Designing a minibinder against PilT

The target was the twitching motility protein PilT from Thalassospira.

Target sequence: MYLLDSDVIDELRKADTKQANDNVVSWANSVPTAGTFLSAITILELEIAILELEWQDEERGLIMRKWLDENVIPAFDGRVLPINEKVARTFARFHSRTRHSEGATLLAATALVHGLTVVTRNTDEFKQTGVPLCNPWDAPEEAPCNPDN

Starting binder sequence: SWDAFKRLIKRYLSRARRLARKLKNGGDVLREIDDVERSIDDVDDGNDDTYSRFFKAVFALYMKIRYLLRNQ

Here is the predicted structure of the unmutated complex.
Amino acid sequence: MYLLDSDVIDELRKADTKQANDNVVSWANSVPTAGTFLSAITILELEIAILELEWQDEERGLIMRKWLDENVIPAFDGRVLPINEKVARTFARFHSRTRHSEGATLLAATALVHGLTVVTRNTDEFKQTGVPLCNPWDAPEEAPCNPDN
Amino acid sequence: SWDAFKRLIKRYLSRARRLARKLKNGGDVLREIDDVERSIDDVDDGNDDTYSRFFKAVFALYMKIRYLLRNQ
Repeated sequence: MYLLDSDVIDELRKADTKQANDNVVSWANSVPTAGTFLSAITILELEIAILELEWQDEERGLIMRKWLDENVIPAFDGRVLPINEKVARTFARFHSRTRHSEGATLLAATALVHGLTVVTRNTDEFKQTGVPLCNPWDAPEEAPCNPDN
Repeated sequence: SWDAFKRLIKRYLSRARRLARKLKNGGDVLREIDDVERSIDDVDDGNDDTYSRFFKAVFALYMKIRYLLRNQ
């Protein structure tokens, strides 16, 4: 069971135009959709990025807005995990050294509460949390993206 | 930690403020952003309800910004 970081979802967006990394696409095809989850923080971060893009490039912002609203939200309906009491308690036990790692730590806390593996390109940001990690950009023989926890 | 969560929320509020300053009618949202920031500054130690409350407040702010952007 997997909790997807935003970089994975953004990469999979490119699959329709065949611009996505082959290893990431192959990994995504190898796992059941019902075993993939998002955090509410990931949805928020996508929303913020799209709002910022809409100011800078309205045409591309509209494309990304439609993708979030019409593809991502419906695809993960019922599989977006909240920031609730258990997540908050788990998050409170971690320390963060940089402003960017607070979001990663919150994602890791969510994954630990639900017994999930974090799927991300940026595994270094998660190593101190002890959460199970998978980098689907790595070659299959180097990426243990299939462990059961 | 609560301090780490507070820093995260404040970064989201800062980004929201930048967006809201660009809106034609962003004054009320800017005031709401300031209210949320004062509220989290008044909390010395987070508890289970405060994590959920502030995340929801931030999310609601961004939905309001989205609404105003769409309708100006």

All structures and effects described here are computed predictions, and none has been tested by experiment.

1. Given R7L and R66Q together, the binder was predicted to bind the target much worse. In the parent (the best design so far, here the starting one), R7 formed a salt bridge with target E102 and a hydrogen bond to the backbone of target S96. Binder R66 paired with target E47 and D69 and lay against L51 and the like-charged R65. The mutant could not be placed reliably on the target. Losing positive charge opposite acidic residues was a plausible cause, though the two mutations could not be judged separately. Neither was kept.

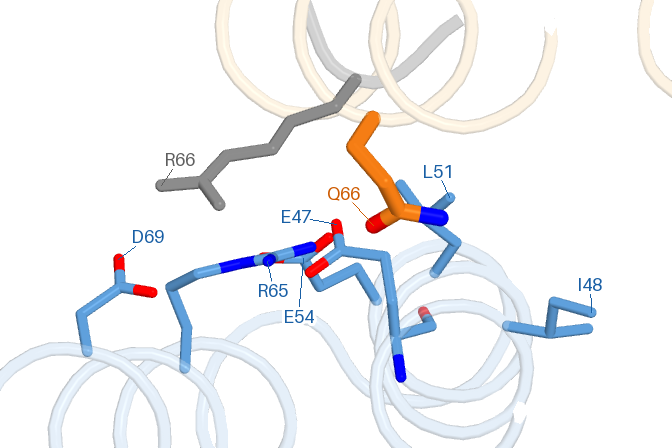
R66Q laid onto the parent's pose near target E47, R65 and D69, with the old side chain gray, the new one orange and target residues blue. Only one of the repeated predictions is pictured each time, with dashes for its possible hydrogen bonds; the text follows the consensus of the predictions, so the two can differ.

2. The modelled grip of the S1L mutant on the target loosened greatly. S1, in the binder's N-terminal loop, had made backbone hydrogen bonds with target F91, A92 and F94, whereas leucine only rested against A92. Nearby, binder R7 lost its salt bridge to target E102. The bulkier side chain probably kept the two backbones from meeting, and serine was retained.

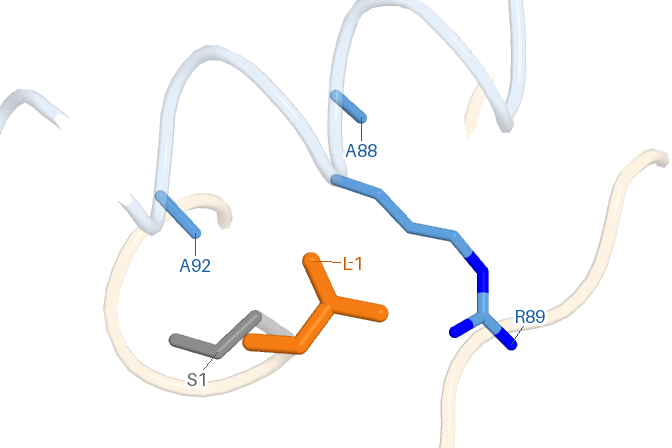
S1L near target A88, R89 and A92, with the parent laid onto the mutant's pose.

3. There was reason to expect that R15E made binding much weaker. R15, in binder helix 1, had lain against target I48 and formed a salt bridge with E52. Glutamate gave up both interactions and put a negative charge beside E52, presumably turning attraction into repulsion. The parent was unchanged.

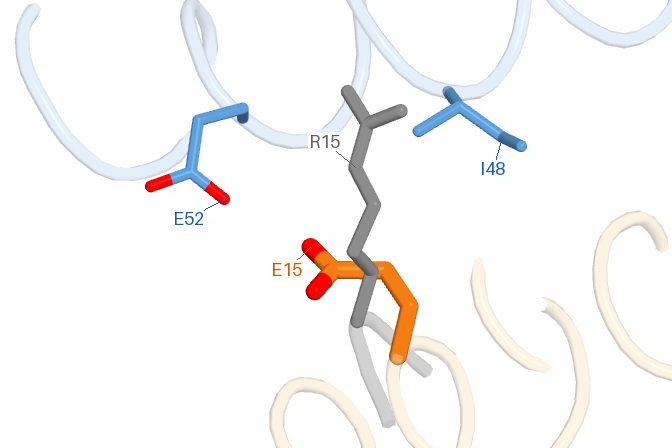
R15E with target I48 and E52.

4. The L19N substitution sharply reduced predicted affinity. L19, further along binder helix 1, had nestled against target L51, E52 and W55, and the mutant had no dependable bound structure. Asparagine is polar and costly to remove from water, so it was probably a poor partner for this largely nonpolar patch. Leucine stayed.

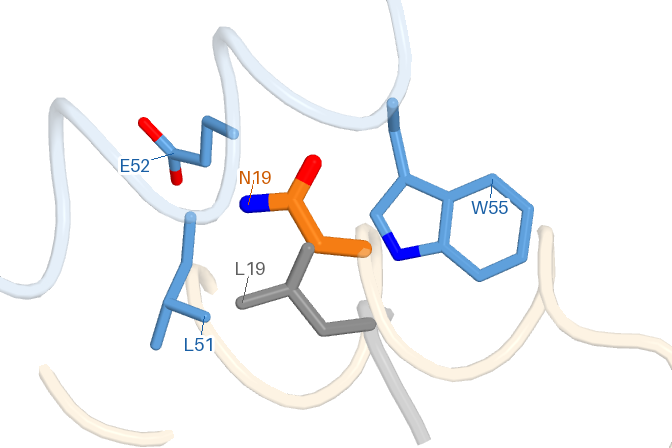
L19N laid onto the parent's pose beside target L51, E52 and W55.

5. With A4H and S52W, the binder was expected to bind far worse. In the parent, A4 of helix 1 sat against target F91, and S52 of helix 3 only grazed target I83. The mutant's position on the target was uncertain. Both mutations replaced small side chains with rings, so crowding at either site could have been responsible. Both were discarded.

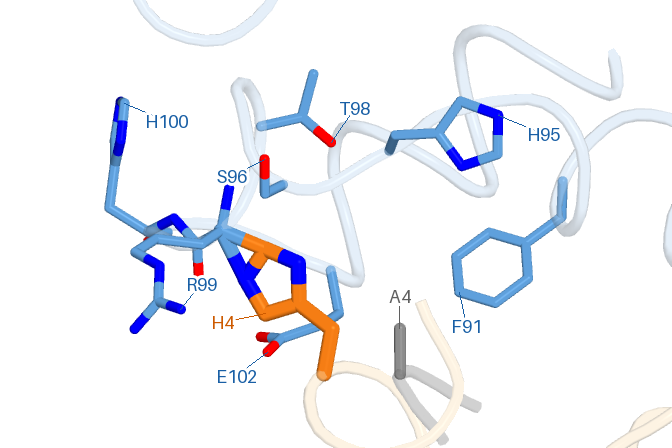
A4H among target F91, H95, S96, R99 and E102.

6. The R11Q mutant's hold on the target was predicted to loosen. R11, in binder helix 1, had formed a salt bridge with target E102 while lying against R99 and hydrogen bonding to its backbone. The shorter, neutral glutamine merely brushed E102, apparently unable to span this target loop and the adjoining helix. A new salt bridge from binder R15 to target E45 did not compensate, and the mutation was dropped.

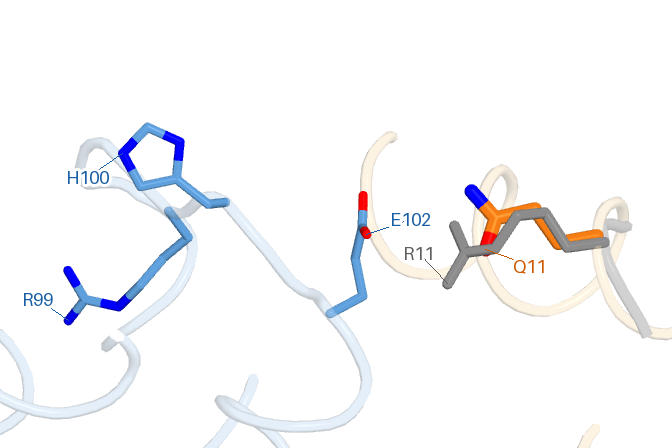
R11Q with target R99, H100 and E102.

7. There were grounds to expect that R15E and R18E together made binding much weaker. Binder E15 again faced the like charge of target E52, while position 18, also in helix 1, made no lasting target contact with either side chain. Because R15E alone had already been very damaging, this mutant revealed little about R18E. Neither was carried forward.

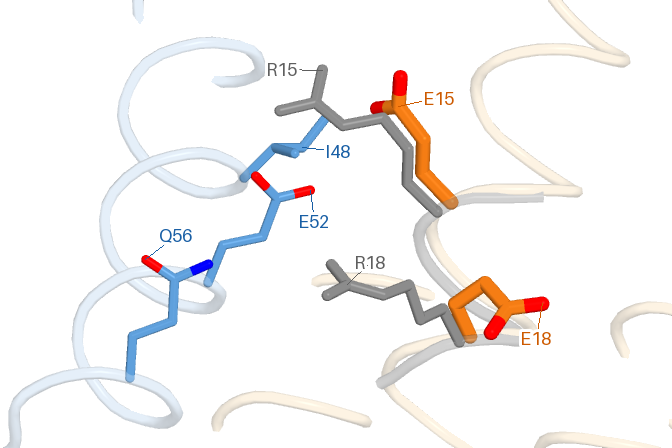
R15E and R18E with target I48, E52 and Q56.

8. The L19Y substitution reduced computed affinity. Tyrosine preserved leucine's contacts with target L51, E52 and W55 and added a hydrogen bond to E52. However, binder R7 lost its salt bridge to target E102, and binder R11 its hydrogen bond to target R99. The ring may have suited the patch better than asparagine did while being large enough to shift helix 1. The parent kept L19.

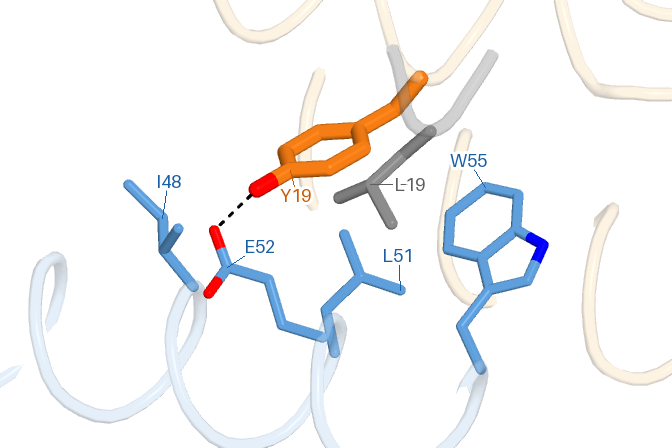
L19Y with target I48, L51, E52 and W55.

9. When given M63N, the binder was predicted to bind much worse. M63, in binder helix 3, had leaned on target E47, whereas asparagine made no stable contact. Along the same helix, F55 exchanged target A40 and L44 for L106, and Y62 lost target L51. Methionine's long nonpolar chain seemed to help seat the helix, even opposite an acidic residue, and it was retained.

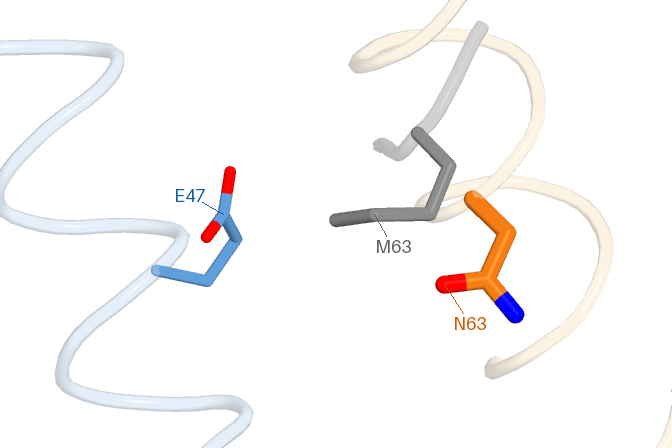
M63N with target E47.

10. The predicted grip of the Q72R mutant loosened markedly. Q72, at the binder's C terminus, had only skimmed target W55; arginine lay against it and hydrogen bonded to its backbone. Meanwhile, binder R7 and L8 lost interactions with target E102, and binder L19 lost target L51. The local gain may have come at the expense of helix 1, and the mutation was not kept.

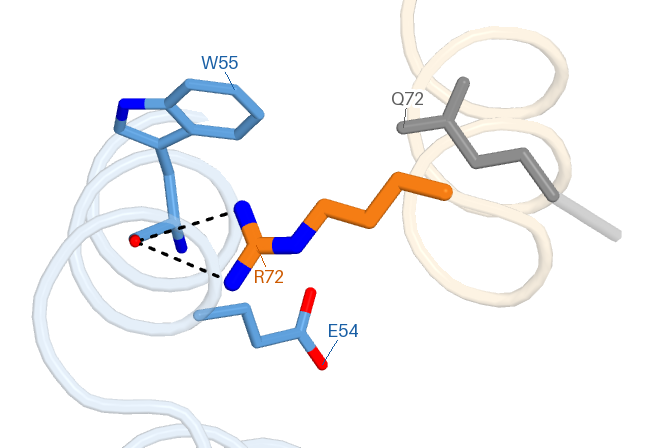
Q72R with target E54 and W55.

11. There was reason to expect that R11K made binding weaker. Lysine maintained the salt bridge with target E102 but, like glutamine, lost the packing and backbone hydrogen bond with target R99. Charge alone therefore seemed insufficient: arginine's broad guanidinium group can engage a carboxylate and a backbone carbonyl at once. R11 remained in the parent.

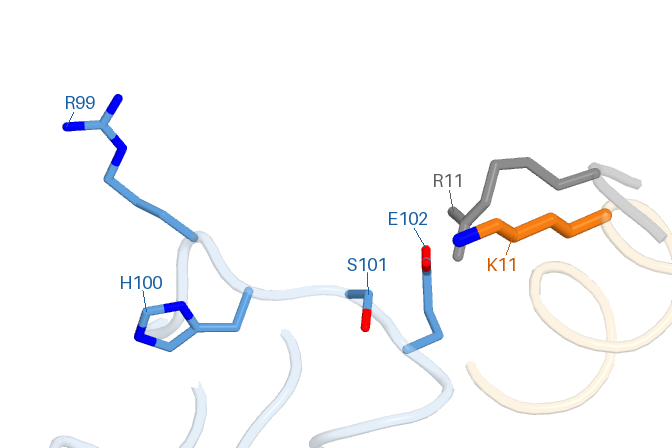
R11K with target R99, H100, S101 and E102.

12. The F5Q substitution greatly lowered modelled affinity. F5, early in binder helix 1, had packed against target F91, and no reliable binding arrangement emerged with glutamine. This suggested that the meeting of aromatic rings anchored that end of the helix in a way a flexible amide could not. Phenylalanine stayed.

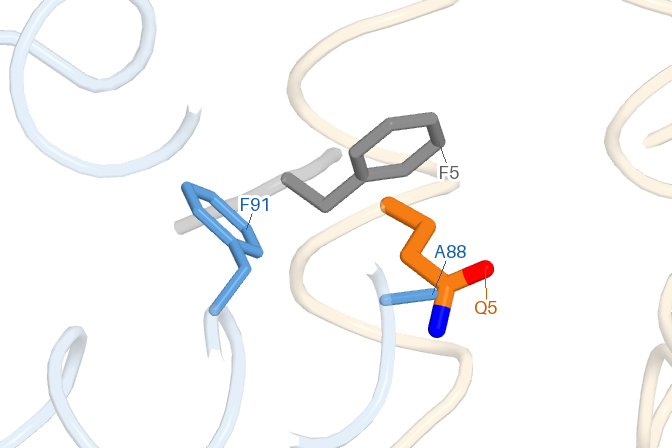
F5Q with target A88 and F91.

13. Given A4G, the binder was predicted to bind better. Alanine had touched target F91, whereas glycine only just reached target E102, so the contacts did not explain the gain. Removing the methyl group may have eased a tight fit, which would agree with the poor result of the mutant containing A4H. The A4G mutant became the parent.

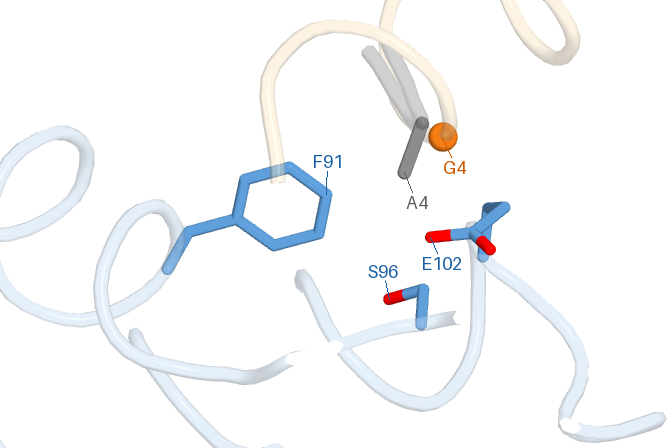
A4G with target F91, S96 and E102.

14. The F59L mutant's computed grip loosened relative to this new parent. F59, in binder helix 3, had covered target I43 and L44, but leucine made only glancing contact with L44. Both side chains are hydrophobic, so the ring's size and reach probably mattered. The mutation was set aside.

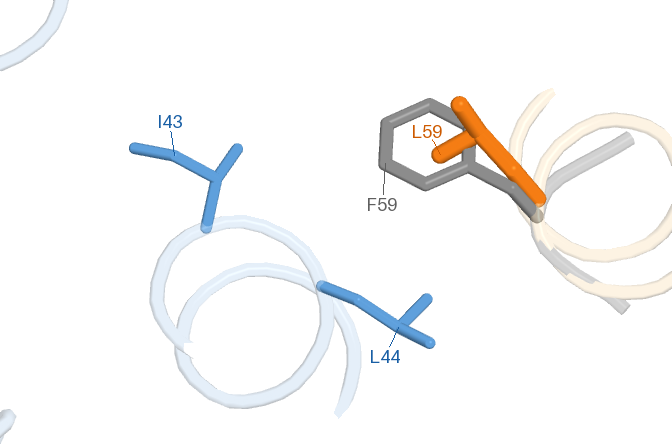
F59L with target I43 and L44.

15. Y12D and R70H together were expected to make binding far weaker. Y12, in binder helix 1, had fitted among target I41, L44, E45 and I48 and hydrogen bonded to E45. R70, in binder helix 3, had formed a salt bridge with target D69. The mutant yielded no trustworthy complex. Aspartate likely removed packing and repelled E45, while a mostly neutral histidine would pair poorly with D69, but their separate effects were unknown. Neither was kept.

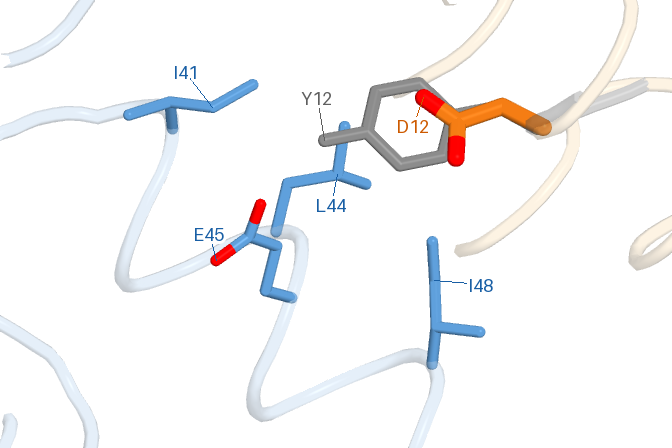
Y12D laid onto the parent's pose among target I41, L44, E45 and I48.

16. The paired substitutions K56N and Y62V, both in binder helix 3, enhanced predicted affinity. Position 56 had no persistent target contact before or after. At position 62, valine kept tyrosine's contacts with target L44 and I48 and exchanged L51 for E47. Binder V58 also came to rest on target L44, and binder R15 gained a salt bridge to target E45. The smaller valine may have let the helices settle closer, but neither mutation was tried alone, so the credit belonged to the pair. Both were kept.

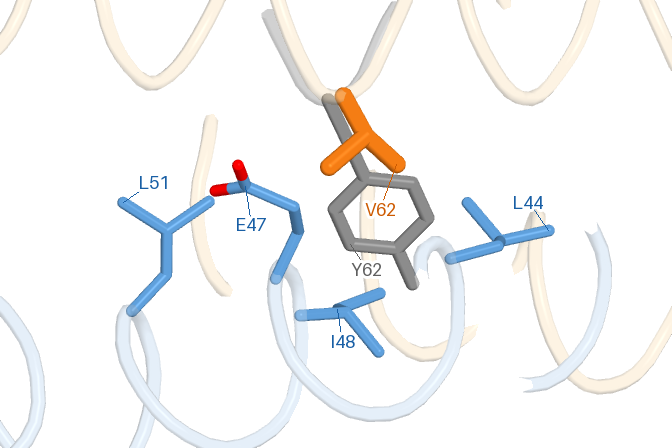
Y62V with target L44, E47, I48 and L51.

The best design overall carried A4G, K56N and Y62V. Its interface was modelled with confidence, and it was predicted to bind far better than the starting binder.

Final binder sequence: SWDGFKRLIKRYLSRARRLARKLKNGGDVLREIDDVERSIDDVDDGNDDTYSRFFNAVFALVMKIRYLLRNQ

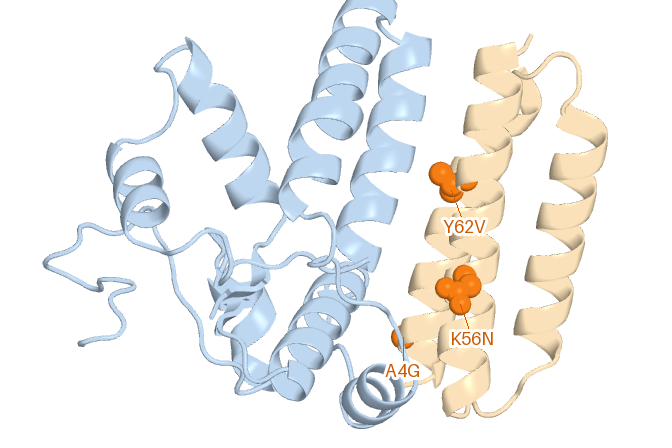
The whole final complex, with the target pale blue, the binder pale orange and the side chains that differ from the start as orange spheres.

For this target, the predictions favored a nonpolar face spread across binder helices 1 and 3. It included aromatic F5 against target F91, aromatic F59 against target I43 and L44, a leucine at position 19 near target L51, and the long chain of M63 beside target E47. Binder Y12 and F55 also lay on target I41 and L44, although Y12 was never mutated alone and F55 not at all.

Around that face, the predictions favored arginines opposite acidic residues, most clearly binder R11 at target E102 and the R99 backbone, and binder R15 at target E45 and E52. Binder R7 and R66 were supported only as a pair. Small residues were preferred at binder positions 1 and 4, and valine at 62 was favored in combination with asparagine at 56. The changes to avoid were negative charge facing target E52, polar or smaller replacements at binder positions 5, 19, 59 and 63, and larger side chains at 1, 19 or 72, where contacts made locally came with losses elsewhere.